Nanobody design against a charged loop of a bacterial esterase

This site on a bacterial esterase posed an awkward chemical problem. It combined a short loop crowded with charges of both signs and a small uncharged patch on the neighbouring strands. A binder had to settle against side chains that are well satisfied by water, and replace whatever hydrogen bonds it displaced. The structures and binding changes described here are computational predictions, not experimental observations.

Target sequence: MNLKNTLLEALGIEITENTAERCVAVMPVDRRTVQPFGYLHGGASAALAETAASVGAQHFIDQSSQACVGLEINANHLKSVKEGGTVTAVAEPVHTGRATIVYDIKIYDEKERLICVSRCTLAVITK

Starting nanobody, 124 residues: QVQLQESGGGLVQAGDSLRLSCAASGRTDGIKTMGWFRQAPGKEREFVAGIGKILGSTHYADFVKGRFTISRDNVKNTVYLQMNSLKPEDTAVYYCAASENTLENPEDLDLWYWGQGTQVTVSS

Folding the sequences together gives this model.
Amino acid sequence: MNLKNTLLEALGIEITENTAERCVAVMPVDRRTVQPFGYLHGGASAALAETAASVGAQHFIDQSSQACVGLEINANHLKSVKEGGTVTAVAEPVHTGRATIVYDIKIYDEKERLICVSRCTLAVITK
Amino acid sequence: QVQLQESGGGLVQAGDSLRLSCAASGRTDGIKTMGWFRQAPGKEREFVAGIGKILGSTHYADFVKGRFTISRDNVKNTVYLQMNSLKPEDTAVYYCAASENTLENPEDLDLWYWGQGTQVTVSS
């Protein structure tokens, strides 16, 4: 996957596992992803979650004729994360329908504390 | 409760390697962390290594200095401690441990469930 000149590059997002059962993505907590007080920005966490869900959803479509587009994402931020280190999103499909795919995403810090829970719905569209 | 069964201890020479195993059984659903502690005679039980159940994140005590590696087999519900370049000061009873907490405070021994321990003796 070419990440050059994308939001993934801008935020430092990397995919580290990508199967039909789950997609795992990591993101640094640094100047690219922190909010003004030096903690991980909730929007950066949402972008990480949507990225992991969108990448994972490719397993469930015919990529020659279909695409997944984001329809809805929600995120509950459970713990603050100070600048430094990385966070990891684990995205797992909970529904793989003809028109929609729904992912559950959990984001963890380096000590595996749960910092965010998210759900993302992707619409399956014809190209 | 969770049940922990260690194996793999024994007597070895300095410079040798040993691999400890710990099989977990019983109530494992709430366990977030497994790890290894050790206790030498006359000393307090000290953290050696831990591994997270969710991501496989690993954490090591400073004295390990790359000599020991913790790993897991989720299918067998087992964690391993590979101990290389063993020294006489590594002589101790090694305890498998499990916790419902993450690894922020391994020094709080009350947070852990314990195995019965396996003796590792390293002769000079």

Residues are numbered sequentially along each chain, not by an antibody scheme. The target's loop comprised Asp109, Glu110, Lys111, Glu112 and Arg113, while its strands contributed Arg22, Thr88, Val90 and Tyr108. The starting nanobody engaged mainly through CDR2, where Ile54, Leu55, Gly56 and Ser57 made backbone hydrogen bonds to the target's Glu112. Ile54 and Leu55 also lay against the target's Tyr108, and Thr102 of CDR3 rested on its Arg113. Each variant was built on, and compared with, the best design up to that point, called the working design. All substitutions are in the nanobody.

S57D was predicted to be severely damaging. The binder's Ser57 had hydrogen-bonded to the target's Glu112 and sat against it, whereas the aspartate variant had no reliable bound arrangement. A likely reason is repulsion between the new carboxylate and the acidic residues of the loop.

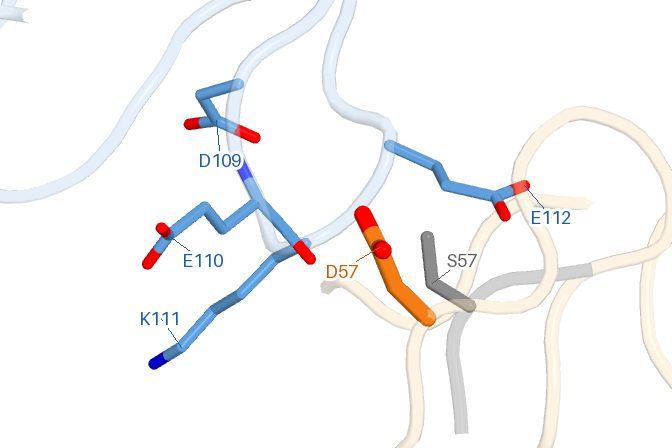
S57D beside the target's Asp109 to Glu112, with the old side chain in gray, the new one in orange and target residues in blue. In every panel, a dashed line is a polar contact in that particular model; a bond that most other predictions lack is treated as absent in the text.

S57N was tolerated in silico, with essentially no change, and was not adopted. The binder's Asn57 kept the backbone hydrogen bond and packing with the target's Glu112, but traded serine's additional bond to that residue for one to the backbone of the target's Glu110. Asparagine is about the size of aspartate but neutral and able to donate hydrogen bonds, which suggests that size was not aspartate's problem.

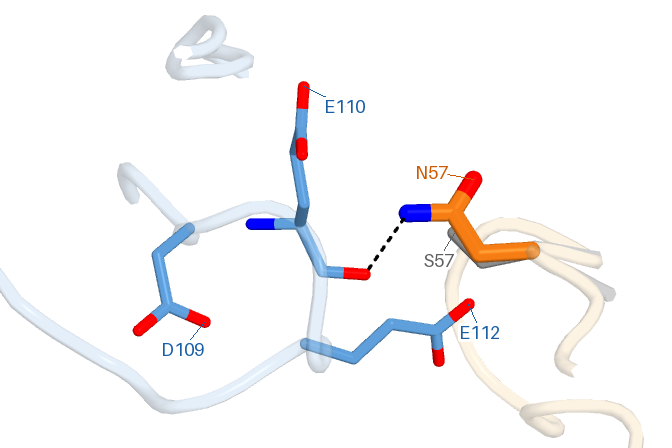
S57N with the target's Asp109, Glu110 and Glu112.

G52N was predicted to weaken binding sharply. Gly52, in CDR2, had only grazed the target's Glu112, and with asparagine there the nanobody could not be placed with confidence. So slight a contact does not explain the loss, though glycine's small size or backbone freedom may help shape the binding loop.

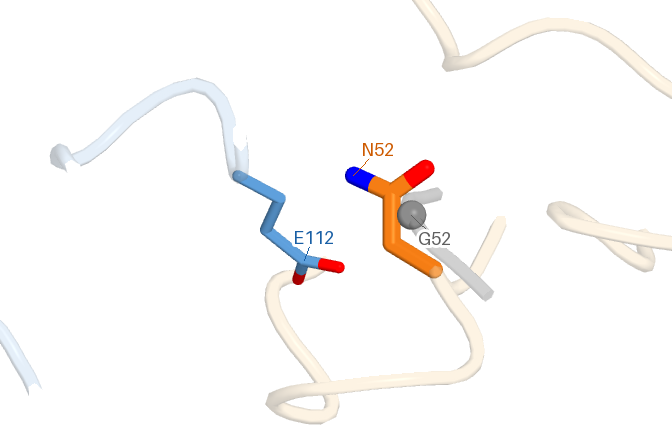
G52N near the target's Glu112.

L55G+S57L+E104M underperformed badly in silico and gave no dependable complex. It removed the leucine that covered the target's Thr88, Tyr108 and Glu112, and put a hydrocarbon side chain where serine had bonded to Glu112. It also replaced Glu104 of CDR3, then only at the fringe of the target's Lys111 and Arg113. Either CDR2 change could plausibly have hurt, but their effects could not be separated.

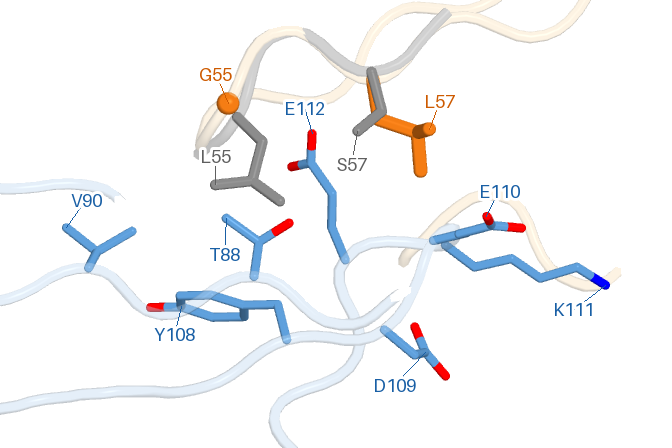
L55G and S57L laid onto the earlier design's pose, with target residues including Thr88, Tyr108 and Glu112.

I54Y+T102I+E104D was a far poorer predicted binder. The binder's Ile54 had leaned on the target's Tyr108 and its Thr102 on Arg113, and no trustworthy pose remained to show what replaced those contacts. Tyrosine added bulk, isoleucine removed a hydroxyl and aspartate shortened an acidic side chain, so the cause stayed open.

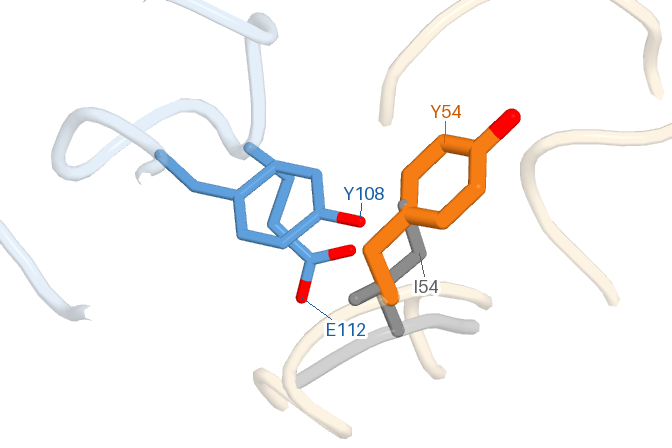
I54Y with the target's Tyr108 and Glu112.

G52M+I54V+T102N underperformed in silico, clearly but less drastically. The binder's Met52 settled against the target's Glu112, and Val54 retained isoleucine's contacts with Tyr108 and Glu112. Its Asn102 gave up the packing on Arg113 for a hydrogen bond to the backbone of Lys111. Position 52 could therefore hold a side chain in a modelled complex, but the new contacts brought no net benefit, and no single substitution could be blamed.

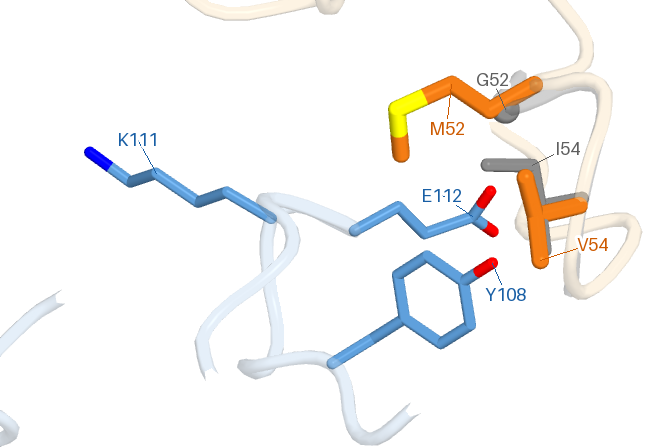
I54V and G52M with the target's Tyr108, Lys111 and Glu112.

With I54K+S57R+T102E, predicted binding weakened greatly and the pose became uncertain. Charges replaced the neutral residues that had met the target's Tyr108, Glu112 and Arg113. Lysine and arginine might seem to suit an acidic loop, and glutamate to suit Arg113, but pairing charges costs hydration and requires the right geometry. This combination may not have repaid the loss of the existing contacts.

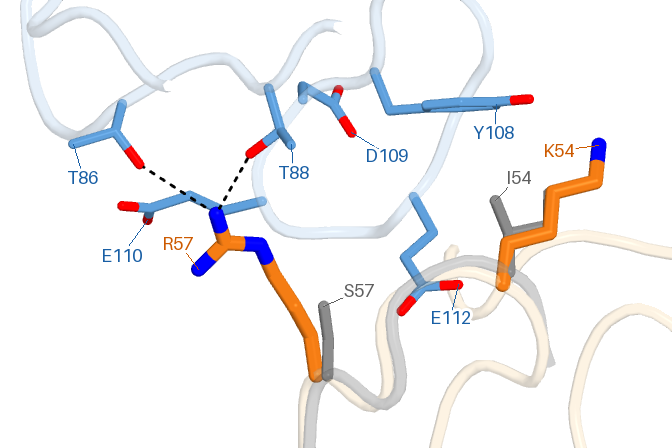
S57R and I54K with target residues including Tyr108, Asp109, Glu110 and Glu112.

G30S+K53Q+S57N was predicted to be advantageous, by a clear margin, and became the working design. The binder's Lys53 had scarcely reached the target's Glu112, whereas Gln53 made a backbone hydrogen bond to it. Asn57 again bonded to the backbone of the target's Glu110, and position 30, in CDR1, had no lasting target contact before or after. Since S57N alone had been neutral, a better-seated CDR2 with Gln53 is a reasonable interpretation, although neither K53Q nor G30S was tested alone.

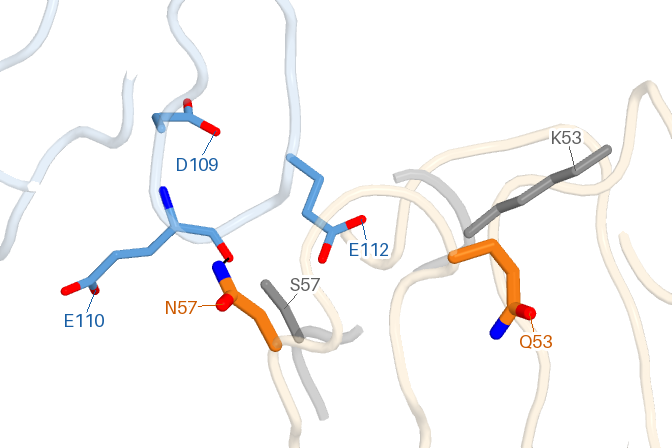
S57N and K53Q with the target's Asp109, Glu110 and Glu112.

L55H+G56P+E104P was predicted to be highly damaging, and no credible complex emerged. Histidine put a polar ring where leucine had covered the target's Thr88 and Tyr108. Proline lacks a backbone NH, so at position 56 it probably could not reproduce glycine's bond to Glu112. The binder's Glu104, which in the working design lay against the target's Arg113 and formed a salt bridge with it, was lost as well. Any of these could have contributed.

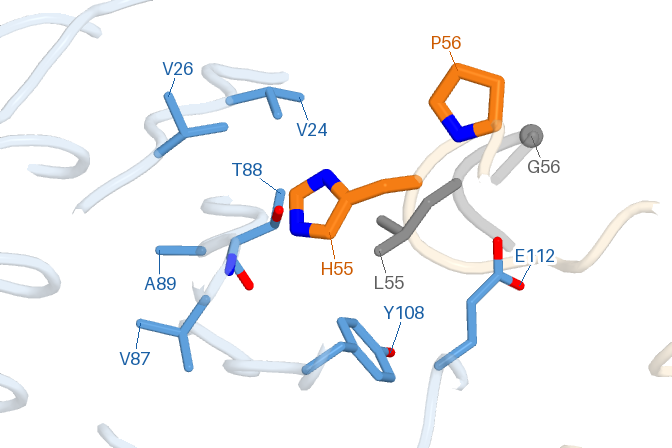
L55H and G56P laid onto the earlier design's pose, with target residues including Thr88, Tyr108 and Glu112.

D110E was predicted to be tolerated, leaving binding about the same, and was not carried forward. This CDR3 position of the nanobody made no persistent target contact as either residue. Lengthening an acidic side chain away from the interface apparently mattered little.

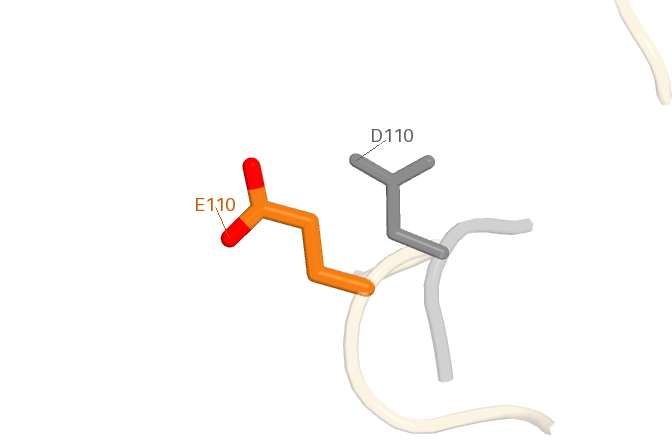
D110E in the nanobody, with no target residue close enough to be drawn.

P106L was predicted to strengthen binding greatly and was taken into the working design. Neither proline nor leucine at this CDR3 position held a steady contact with the target, but nearby binder residues gained some. Thr102 now hydrogen-bonded to the backbone of the target's Lys111, while Leu103 packed against Lys111 and formed a backbone-to-backbone hydrogen bond with it. Removing proline's constraint may have let CDR3 lie along the target loop, although leucine could also have contributed by packing within the nanobody.

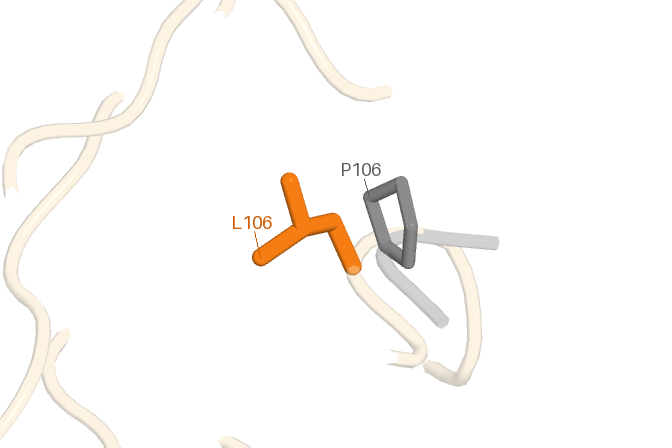
P106L in the nanobody, with no target residue close enough to be drawn.

L103F proved a much poorer predicted binder. Like leucine, the binder's Phe103 paired with the backbone of the target's Lys111 and packed on Lys111 and Glu112. However, the neighbouring Thr102 lost its hydrogen bond to Lys111. The larger, rigid ring may have nudged CDR3 out of its preferred fit even while keeping its own contacts.

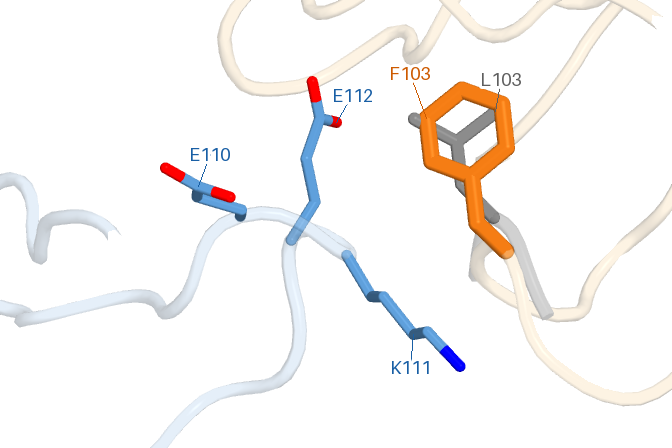
L103F with the target's Glu110, Lys111 and Glu112.

I54V+T102S+L103K underperformed heavily in silico, with no convincing placement on the target. Valine and serine each trimmed a carbon from a side chain that packed on the target, position 54 against Tyr108 and Glu112, and position 102 against Glu112 and Arg113. Lysine put a positive charge where leucine had met the target's Lys111. Valine had been compatible with a pose earlier, which points tentatively to the CDR3 changes.

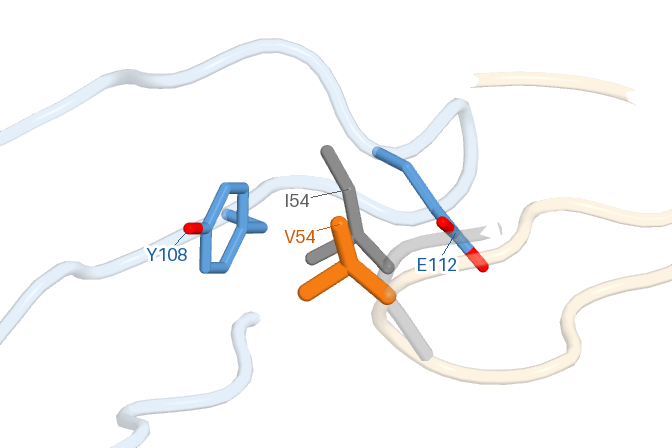
I54V with the target's Tyr108 and Glu112.

For G52L+L55K+L103E, the prediction was far weaker binding, and the bound arrangement was unresolved. The binder gained bulk at position 52, near the target's Glu112, and charges replaced its leucines on Tyr108 and Lys111. Glutamate offered a possible partner for Lys111, but leucine's nonpolar packing may suit that spot better. The combined result could not settle this.

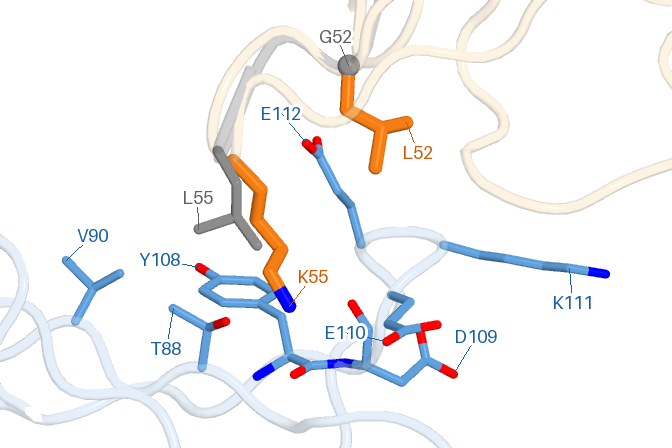
L55K and G52L laid onto the earlier design's pose, with target residues including Thr88, Tyr108 and Glu112.

L55T+G56T+E104D was predicted to be very damaging and yielded no reliable pose. Threonine offered less nonpolar surface than leucine to the target's Thr88 and Tyr108, and at position 56 it may have strained the backbone that bonded to Glu112. Aspartate kept the charge of the binder's Glu104 but had less reach toward the target's Arg113. The individual effects were again inseparable.

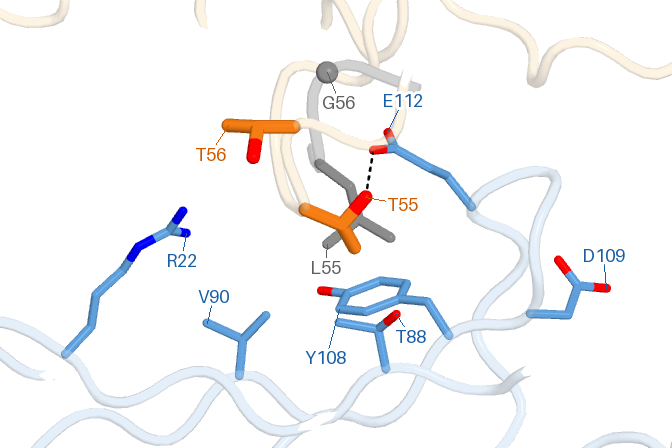
L55T and G56T with target residues including Thr88, Val90, Tyr108 and Glu112.

The best design overall carried G30S+K53Q+S57N+P106L. It was a far better predicted binder than the starting nanobody, and its interface was modelled with confidence.

Final sequence: QVQLQESGGGLVQAGDSLRLSCAASGRTDSIKTMGWFRQAPGKEREFVAGIGQILGNTHYADFVKGRFTISRDNVKNTVYLQMNSLKPEDTAVYYCAASENTLENLEDLDLWYWGQGTQVTVSS

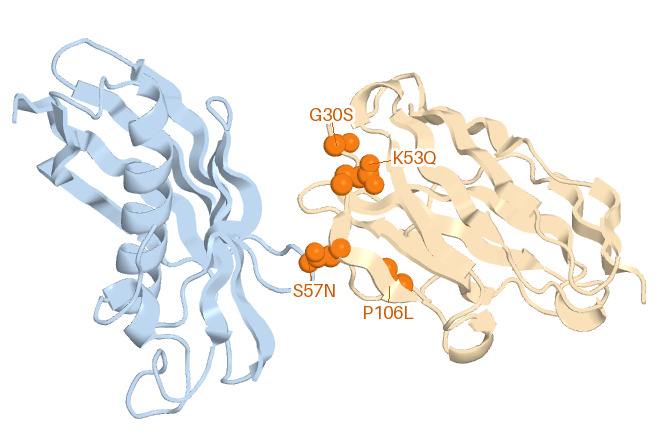
The whole final complex, with the target in pale blue, the binder in pale orange and side chains that differ from the start as orange spheres.

The predictions favored a binder that gripped the charged loop mostly through backbone hydrogen bonds and neutral side chains. In CDR2, positions 53 to 57 held the target's Glu112, with aliphatic Ile54 and Leu55 covering Tyr108 and Leu55 also reaching Thr88. The favored design had glutamine at 53, glycine at 52 and 56, and a small, neutral hydrogen-bond donor at 57, where serine and asparagine performed alike. In CDR3, Thr102 and Leu103 engaged the target's Lys111, and Glu104 paired with its Arg113. Leucine was strongly preferred to proline at 106, away from direct contact.

The clearest things to avoid, each predicted from a single substitution, were aspartate at 57, asparagine at 52 and phenylalanine at 103. Variants that placed new charges on packing positions, or replaced Leu55, Gly56 or Glu104, also fared poorly in silico, but they always carried several substitutions, so those cautions are less certain.